The target was a cupin domain protein from Myxococcales.

Target sequence: MNEPLEITPETFHGWQLDPIIDELLASEPTSREGKSARTLAKTPALTVVLTVLRQGQQLHEHRAPAPALVVPLRGEVVFEHDNESATVGVDGRQVLAMGQGQTHRVEARTDSAFLLVLGPRQ

Starting binder sequence: SKKEESELEALEIKVYRMASSSPKALDRAIDIFEEKLKKLEKEGKGKKMQKKIKKYLKELKKYKKNKKDEKSLSDFLYDLFFGNNQ

Co-folded model of the target and the binder:
Amino acid sequence: MNEPLEITPETFHGWQLDPIIDELLASEPTSREGKSARTLAKTPALTVVLTVLRQGQQLHEHRAPAPALVVPLRGEVVFEHDNESATVGVDGRQVLAMGQGQTHRVEARTDSAFLLVLGPRQ
Amino acid sequence: SKKEESELEALEIKVYRMASSSPKALDRAIDIFEEKLKKLEKEGKGKKMQKKIKKYLKELKKYKKNKKDEKSLSDFLYDLFFGNNQ
């Protein structure tokens, strides 16, 4: 069972993300659709989503419903918004901040994994 | 309009963030969107928002009816609202 963690003042929890990424990349939804996402933690103030993409996979309308960071874990993806693009890649240590209400096109240059960290809604 | 889009987005993230694996969470999500739809229909407002809410209700009821264990409600809602749609 993979219920999202509810973070409270008492929470002290470490994830081992590599096994989860391996599981998602090997999963039937990822084989079928080239992508999958799993919510790791969810509170009113903070949400963490792990996303995996196969090389060449695109998200045509990825949405940021709150201020967000995209933190790469594996490989490299490109995010595009309003004709500007940003590379989010683990080798380059490239992190992206995204504003509330943005819609993005996303393209995986490699098999990739990233965290989407959403803050409070503004 | 921008106001309508912002209102729907606020509702989407509220529903997403309160969702859990319990059957009550799914029924609550459906109730929230049904209430919003009824209000919009009564007021004759937000035709674009109404269309989106009708789509969400269709998908939520389909999720409830199906016995597949592919995704948790949280993961289903994330994909429906934010992951890969126009």

All structures and effects described here came from computation, and none was measured experimentally.

The first mutant had aspartate in place of Ala25 in the binder's second helix and, in a loop, tyrosine in place of Glu70 and asparagine in place of Ser72. Predicted affinity was far lower than for the starting binder, the initial parent, and no reliable complex emerged. None of the original residues had steady target contacts to explain this.

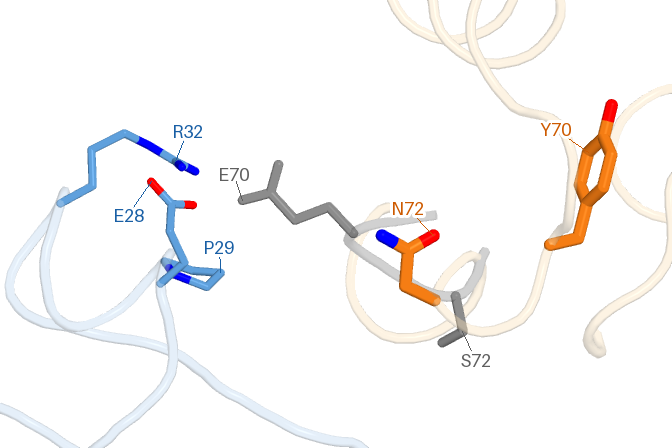
Tyr70 and Asn72 overlaid on the parent's pose near target Glu28, Pro29 and Arg32, with old side chains gray, new ones orange and target residues blue. Here and below, any dashes link polar atoms that lie close in one sampled model; the description keeps to bonds found in a majority of the models.

Next came glycine in place of Ser6, arginine in place of Glu12, glutamine in place of Glu70 and lysine in place of Ser74. These were expected to reduce affinity sharply, leaving the binding mode uncertain. In the parent, Glu12 paired with target Arg63 and Ser74 hydrogen-bonded to target Lys42, so the new positive charges may have been repelled.

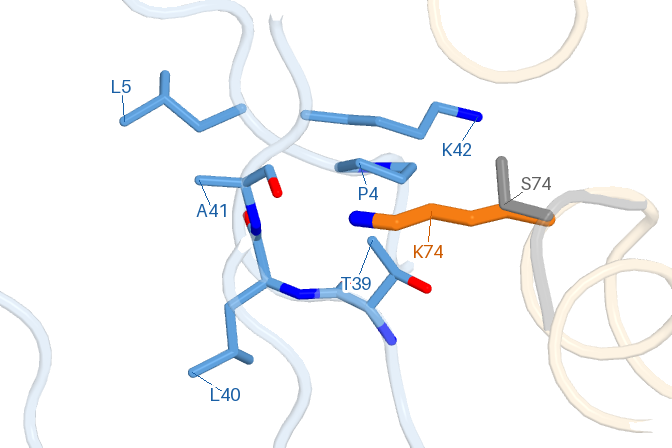
Lys74 overlaid on the parent's pose near target Pro4 and Lys42.

Glutamate in place of Ala19, histidine in place of Tyr78, glutamine in place of Phe81 and lysine in place of Asn84 gave much lower predicted affinity and no dependable pose. Tyr78, in the fourth helix, had covered target Ala37, Val49 and Leu116, a greasy patch probably ill suited to histidine.

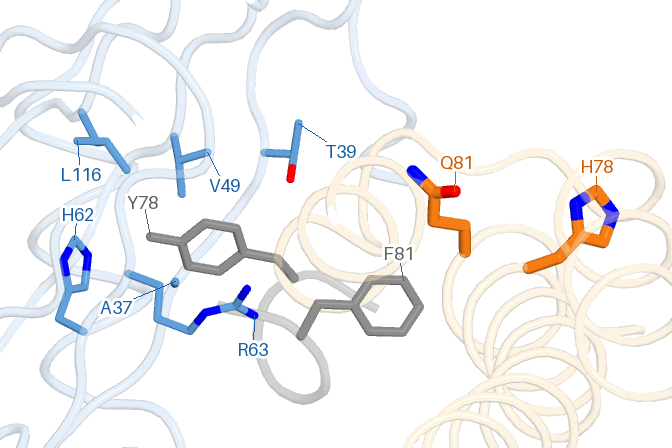
His78 and Gln81 overlaid on the parent's pose near target Val49, Arg63 and Leu116.

With phenylalanine in place of Ile13, valine in place of Leu77 and asparagine in place of Gln86, predicted affinity fell steeply, and the binder could not be placed with confidence. Only Ile13, in the first helix, had made substantial contact, with target Pro65 and Arg121.

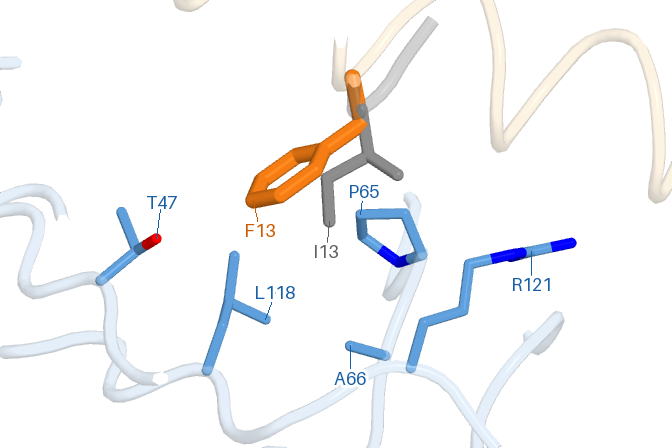
Phe13 overlaid on the parent's pose near target Pro65, Leu118 and Arg121.

Phenylalanine in place of Ile13 and asparagine in place of Ser72, now with leucine in place of Gly83, were expected to enhance affinity. This mutant became the parent. The larger ring kept isoleucine's contacts and also reached target Ala66 and Leu118. Asn72 hydrogen-bonded to the backbone of target Asn2, and Leu83 lay against target Lys35 and Ser36. The earlier losses with Phe13 and Asn72 thus seemed to depend on their companions.

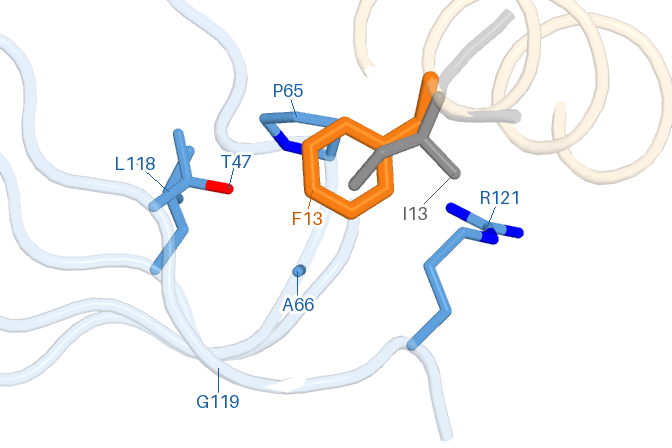
Phenylalanine in place of Ile13, beside target Pro65, Ala66 and Leu118.

Methionine in place of Phe13, alanine in place of Tyr16 and tryptophan in place of Asp75 lowered predicted affinity greatly. Tyr16 and Asp75 had both hydrogen-bonded to target Thr39. The binder now docked differently, with Trp75 on the target's Pro65 and Leu118 patch, previously held by Phe13.

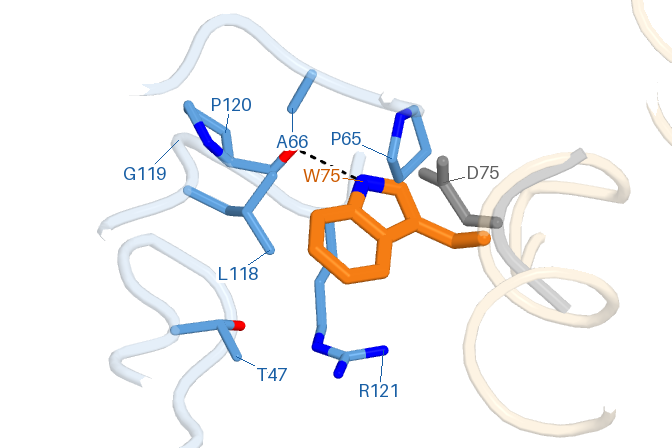
Trp75 near target Pro65, Leu118 and Pro120, with the parent overlaid on the new pose.

Histidine in place of Phe13, glutamate in place of Tyr16 and isoleucine in place of Ala19 were expected to reduce affinity severely, and no credible complex formed. Making both first-helix aromatics more polar plausibly weakened their packing, Phe13's with target Leu118 and Tyr16's with target Thr47.

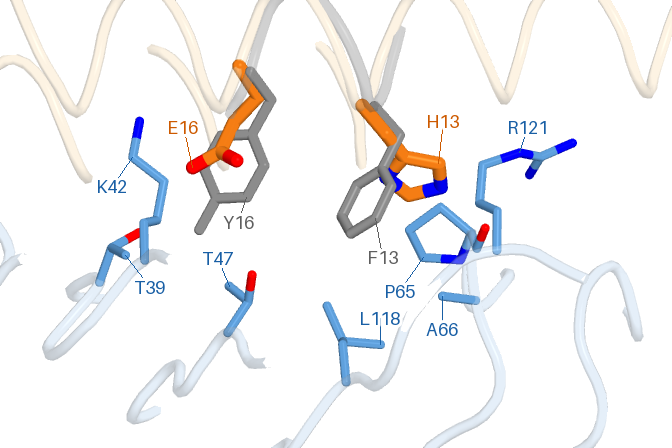
His13 and Glu16 overlaid on the parent's pose near target Thr47, Pro65 and Leu118.

Aspartate in place of Ser6, serine in place of Glu9, alanine in place of Ser74 and serine in place of Asn85 left predicted affinity about the same, and the parent stayed. Glu9's salt bridges to target Arg63 and Arg121 vanished, but binder Asp6 and Glu5 paired with Arg63, perhaps compensating.

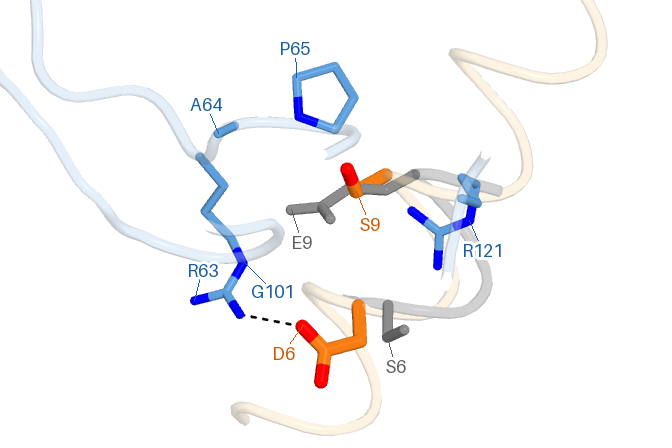
Ser9 and Asp6 near target Arg63 and Arg121.

Phenylalanine in place of Tyr78, asparagine in place of Asp79, proline in place of Asn84 and serine in place of Asn85 raised predicted affinity, giving a new parent. Phe78 covered the same hydrophobic patch without a hydroxyl. Asn79 hydrogen-bonded to target Glu33 and Lys35, which aspartate had not. In the tail, Pro84 nestled against target His60 and His62, forming a backbone hydrogen bond with His60.

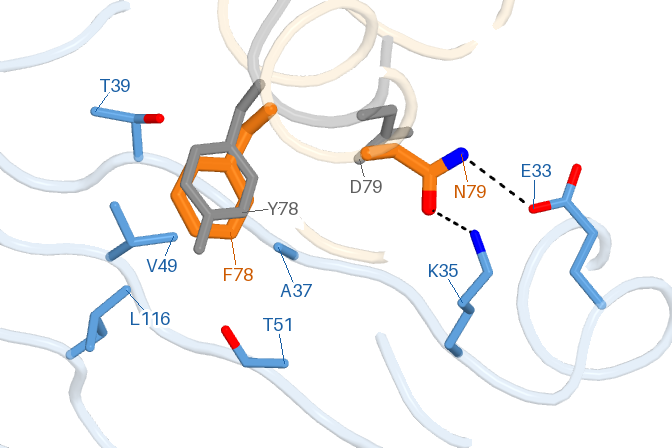
Phe78 and Asn79 near target Glu33, Lys35, Val49 and Leu116.

Predicted affinity was far lower with glutamate in place of Ala10, phenylalanine in place of Arg17, and aspartate in place of both Asn79 and Pro84. Although Glu10 paired with target Arg121, Asp79 faced the like charge of target Glu33, and Asp84 lost proline's hold on the histidines.

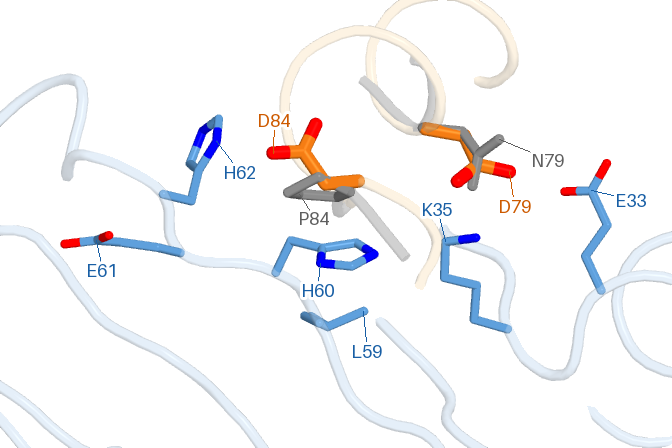
Asp79 and Asp84 near target Glu33, His60 and His62.

Glutamine in place of Glu5, leucine in place of both Ala10 and Ala19, and arginine in place of Glu70 were expected to reduce affinity markedly. Neutral Gln5 gave up the salt bridge to target Arg63, and binder Glu9 lost its bridge to target Arg121. The leucines added no contacts, and the size of the drop remained unexplained.

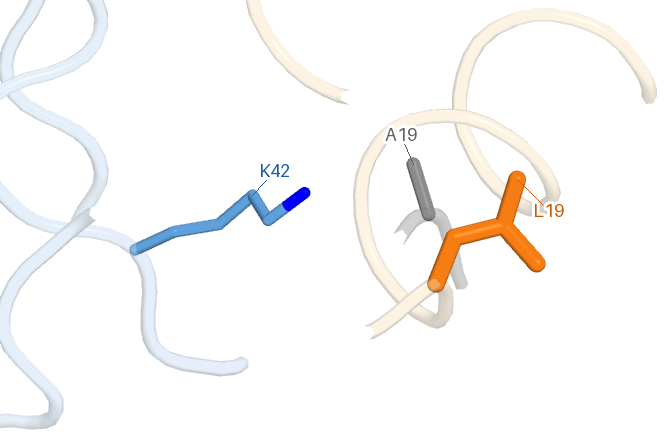
Leucine in place of Ala19, beside target Lys42.

Asparagine in place of Glu9, glycine in place of Ala10 and lysine in place of Phe82 brought a large fall in predicted affinity, with no trustworthy pose. Phe82 had rested on target Pro65, and lysine may have disfavored a nonpolar spot close to target Arg63.

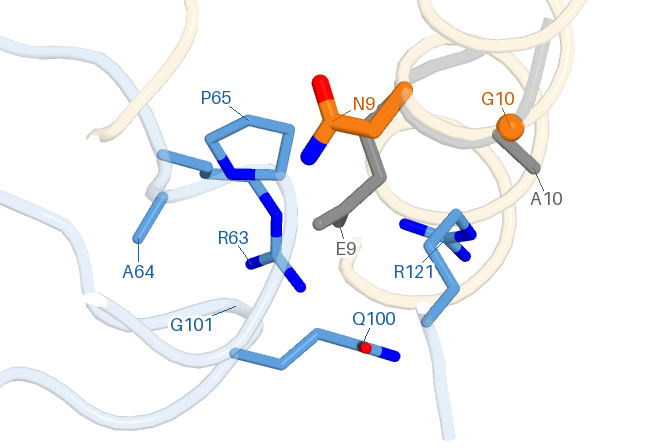
Asn9 and Gly10 overlaid on the parent's pose near target Arg63 and Arg121.

With valine in place of Phe13, glutamate in place of Leu83 and alanine in place of Pro84, predicted affinity was lower. Valine fell short of target Ala66 and Leu118. Glu83 gained a salt bridge to target Lys35 but lost leucine's contact with target Thr51, and Ala84 kept backbone bonding without proline's packing. Lost nonpolar contact probably outweighed the new charge pair.

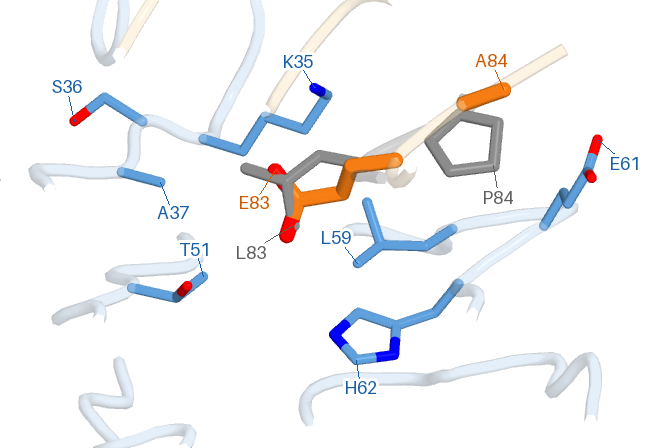
Glu83 and Ala84 near target Lys35, Thr51 and His62.

Phenylalanine in place of Tyr16, isoleucine in place of Arg17 and lysine in place of Ala19 were expected to reduce affinity greatly. Lys19 paired with target Glu6, but Phe16 lacked the hydroxyl that had bonded to target Thr39, and binder Phe13 slipped off target Leu118.

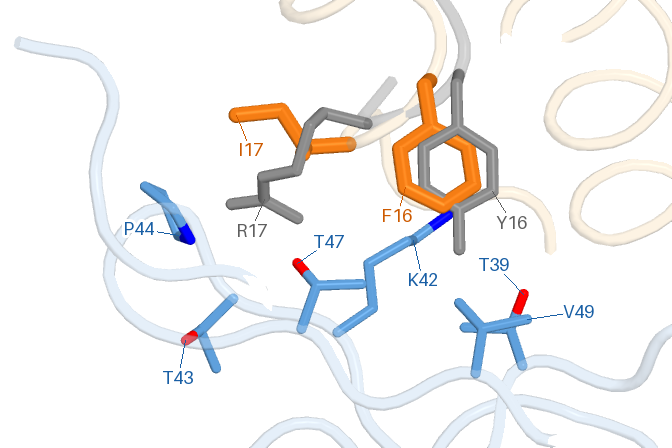
Phe16 and Ile17 near target Thr39, Lys42 and Pro44.

Isoleucine in place of Ser6, glutamine in place of Arg17 and asparagine in place of Pro84 gave much lower predicted affinity. The pose shifted, and although Gln17 bonded to target Thr47, Asn84 left the histidines for target Glu33 and Lys35. Proline's rigidity may have been holding the tail in position.

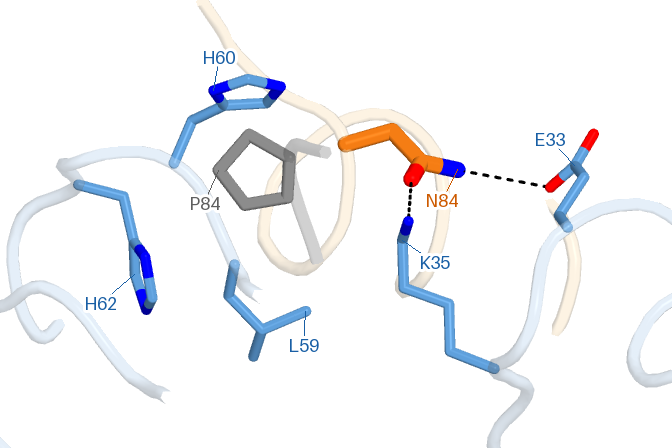
Asparagine in place of Pro84, near target Glu33, Lys35 and His60.

Tyrosine in place of Glu5 and glycine in place of both Ala10 and Ser85 were expected to leave affinity essentially unchanged, so the parent was kept. Tyr5 still leaned on target Arg63 without a salt bridge, while Gly85 traded contact with target Lys35 for a backbone hydrogen bond to target His60.

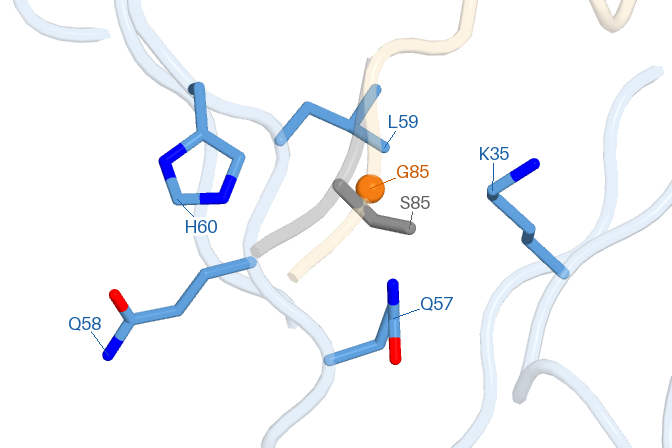
Glycine in place of Ser85, near target Lys35 and His60.

Glycine in place of both Asp69 and Lys71, with tyrosine in place of Glu70, gave higher predicted affinity and the next parent. Tyr70 engaged the target where glutamate had not, lying on Pro29 and hydrogen-bonding to Glu33. Removing Lys71 took a positive charge away from target Arg32. The flexible glycines may have let this loop settle, since Tyr70 had also appeared in the first mutant without them.

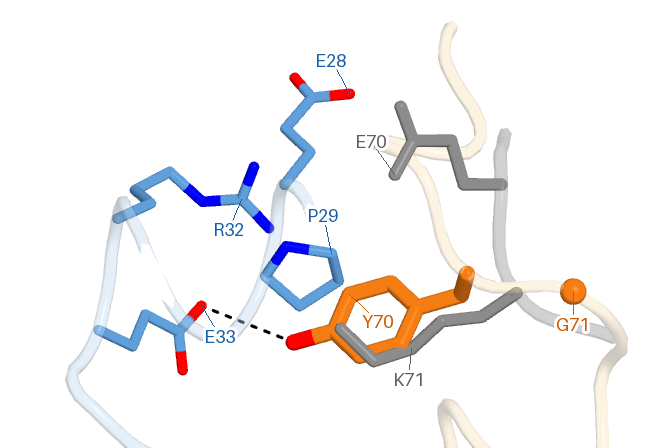
Tyr70 and Gly71 near target Pro29, Arg32 and Glu33.

Aspartate in place of Glu5, serine in place of Glu9, lysine in place of Arg17 and asparagine in place of Gln86 were expected to enhance affinity, and all were carried forward. Asp5 kept the salt bridge to target Arg63, while Ser9 gave up its own. Lys17 retained arginine's bond to the target's Thr43 backbone and added one to Thr47. Asn86 hydrogen-bonded to target His60, which glutamine had only grazed.

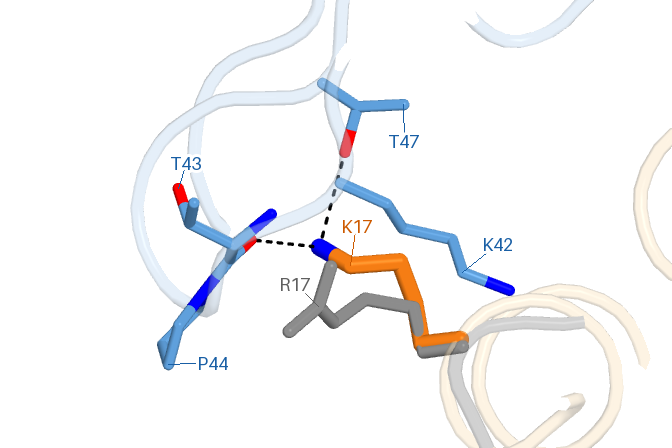
Lysine in place of Arg17, beside target Lys42, Thr43 and Thr47.

Alanine in place of Lys2, phenylalanine in place of Tyr16, aspartate in place of Lys17 and arginine in place of Lys68 lowered predicted affinity. Phe16 kept its packing but lost the hydrogen bond to target Thr39. Asp17, short and unable to donate, lost both of lysine's hydrogen bonds, and Arg68 brought its charge close to target Arg32.

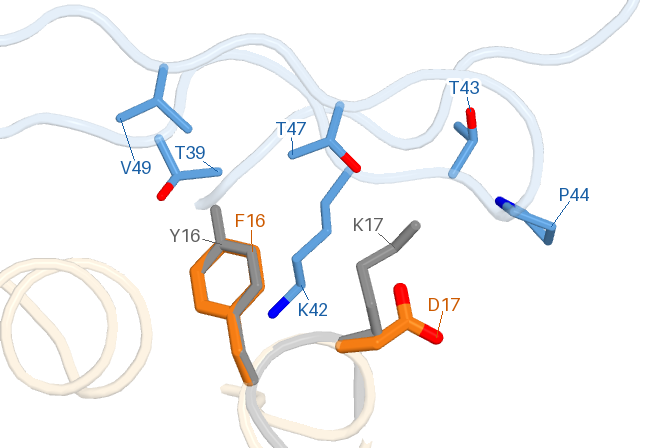
Phe16 and Asp17 near target Thr39, Thr43 and Thr47.

The best design was therefore the parent carrying Asp5, Ser9, Lys17 and Asn86, with a confidently modelled interface and far higher predicted affinity than the start.

Final binder sequence: SKKEDSELSALEFKVYKMASSSPKALDRAIDIFEEKLKKLEKEGKGKKMQKKIKKYLKELKKYKKNKKGYGNLSDFLFNLFFLPSN

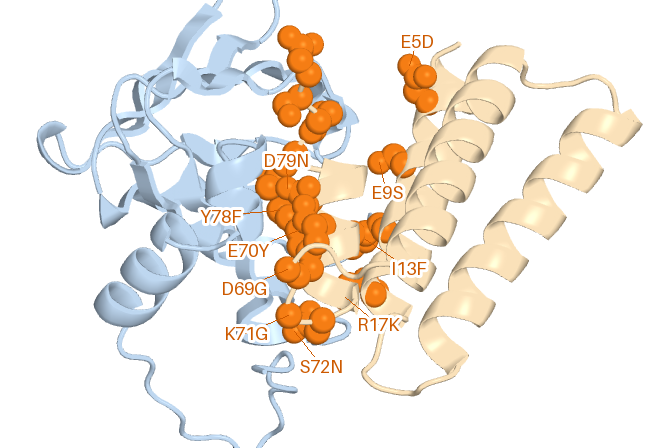
The final complex, with the target pale blue, the binder pale orange and side chains differing from the start as orange spheres.

Because replacements always came in groups, no single one could take the credit. In the binder's first helix, the predictions favored phenylalanine at 13 for target Pro65, Ala66 and Leu118, tyrosine at 16 for target Thr39, and lysine at 17 for target Thr43 and Thr47. An acid at 5 suited target Arg63 but did not appear essential.

In the fourth helix, they favored phenylalanine at 78 over target Val49 and Leu116, neutral asparagine at 79 by target Glu33 and Lys35, and phenylalanine at 82 on target Pro65. In the loops, they favored a glycine-flanked tyrosine at 70 on target Pro29, leucine at 83 by target Lys35, and proline at 84 and asparagine at 86 by target His60.

The predictions argued against shrinking the aromatic anchors or making them polar, giving up Pro84, and placing like charges beside target Arg32, Glu33, Lys42 or Arg63. A new salt bridge did not rescue mutants that also lost nonpolar packing.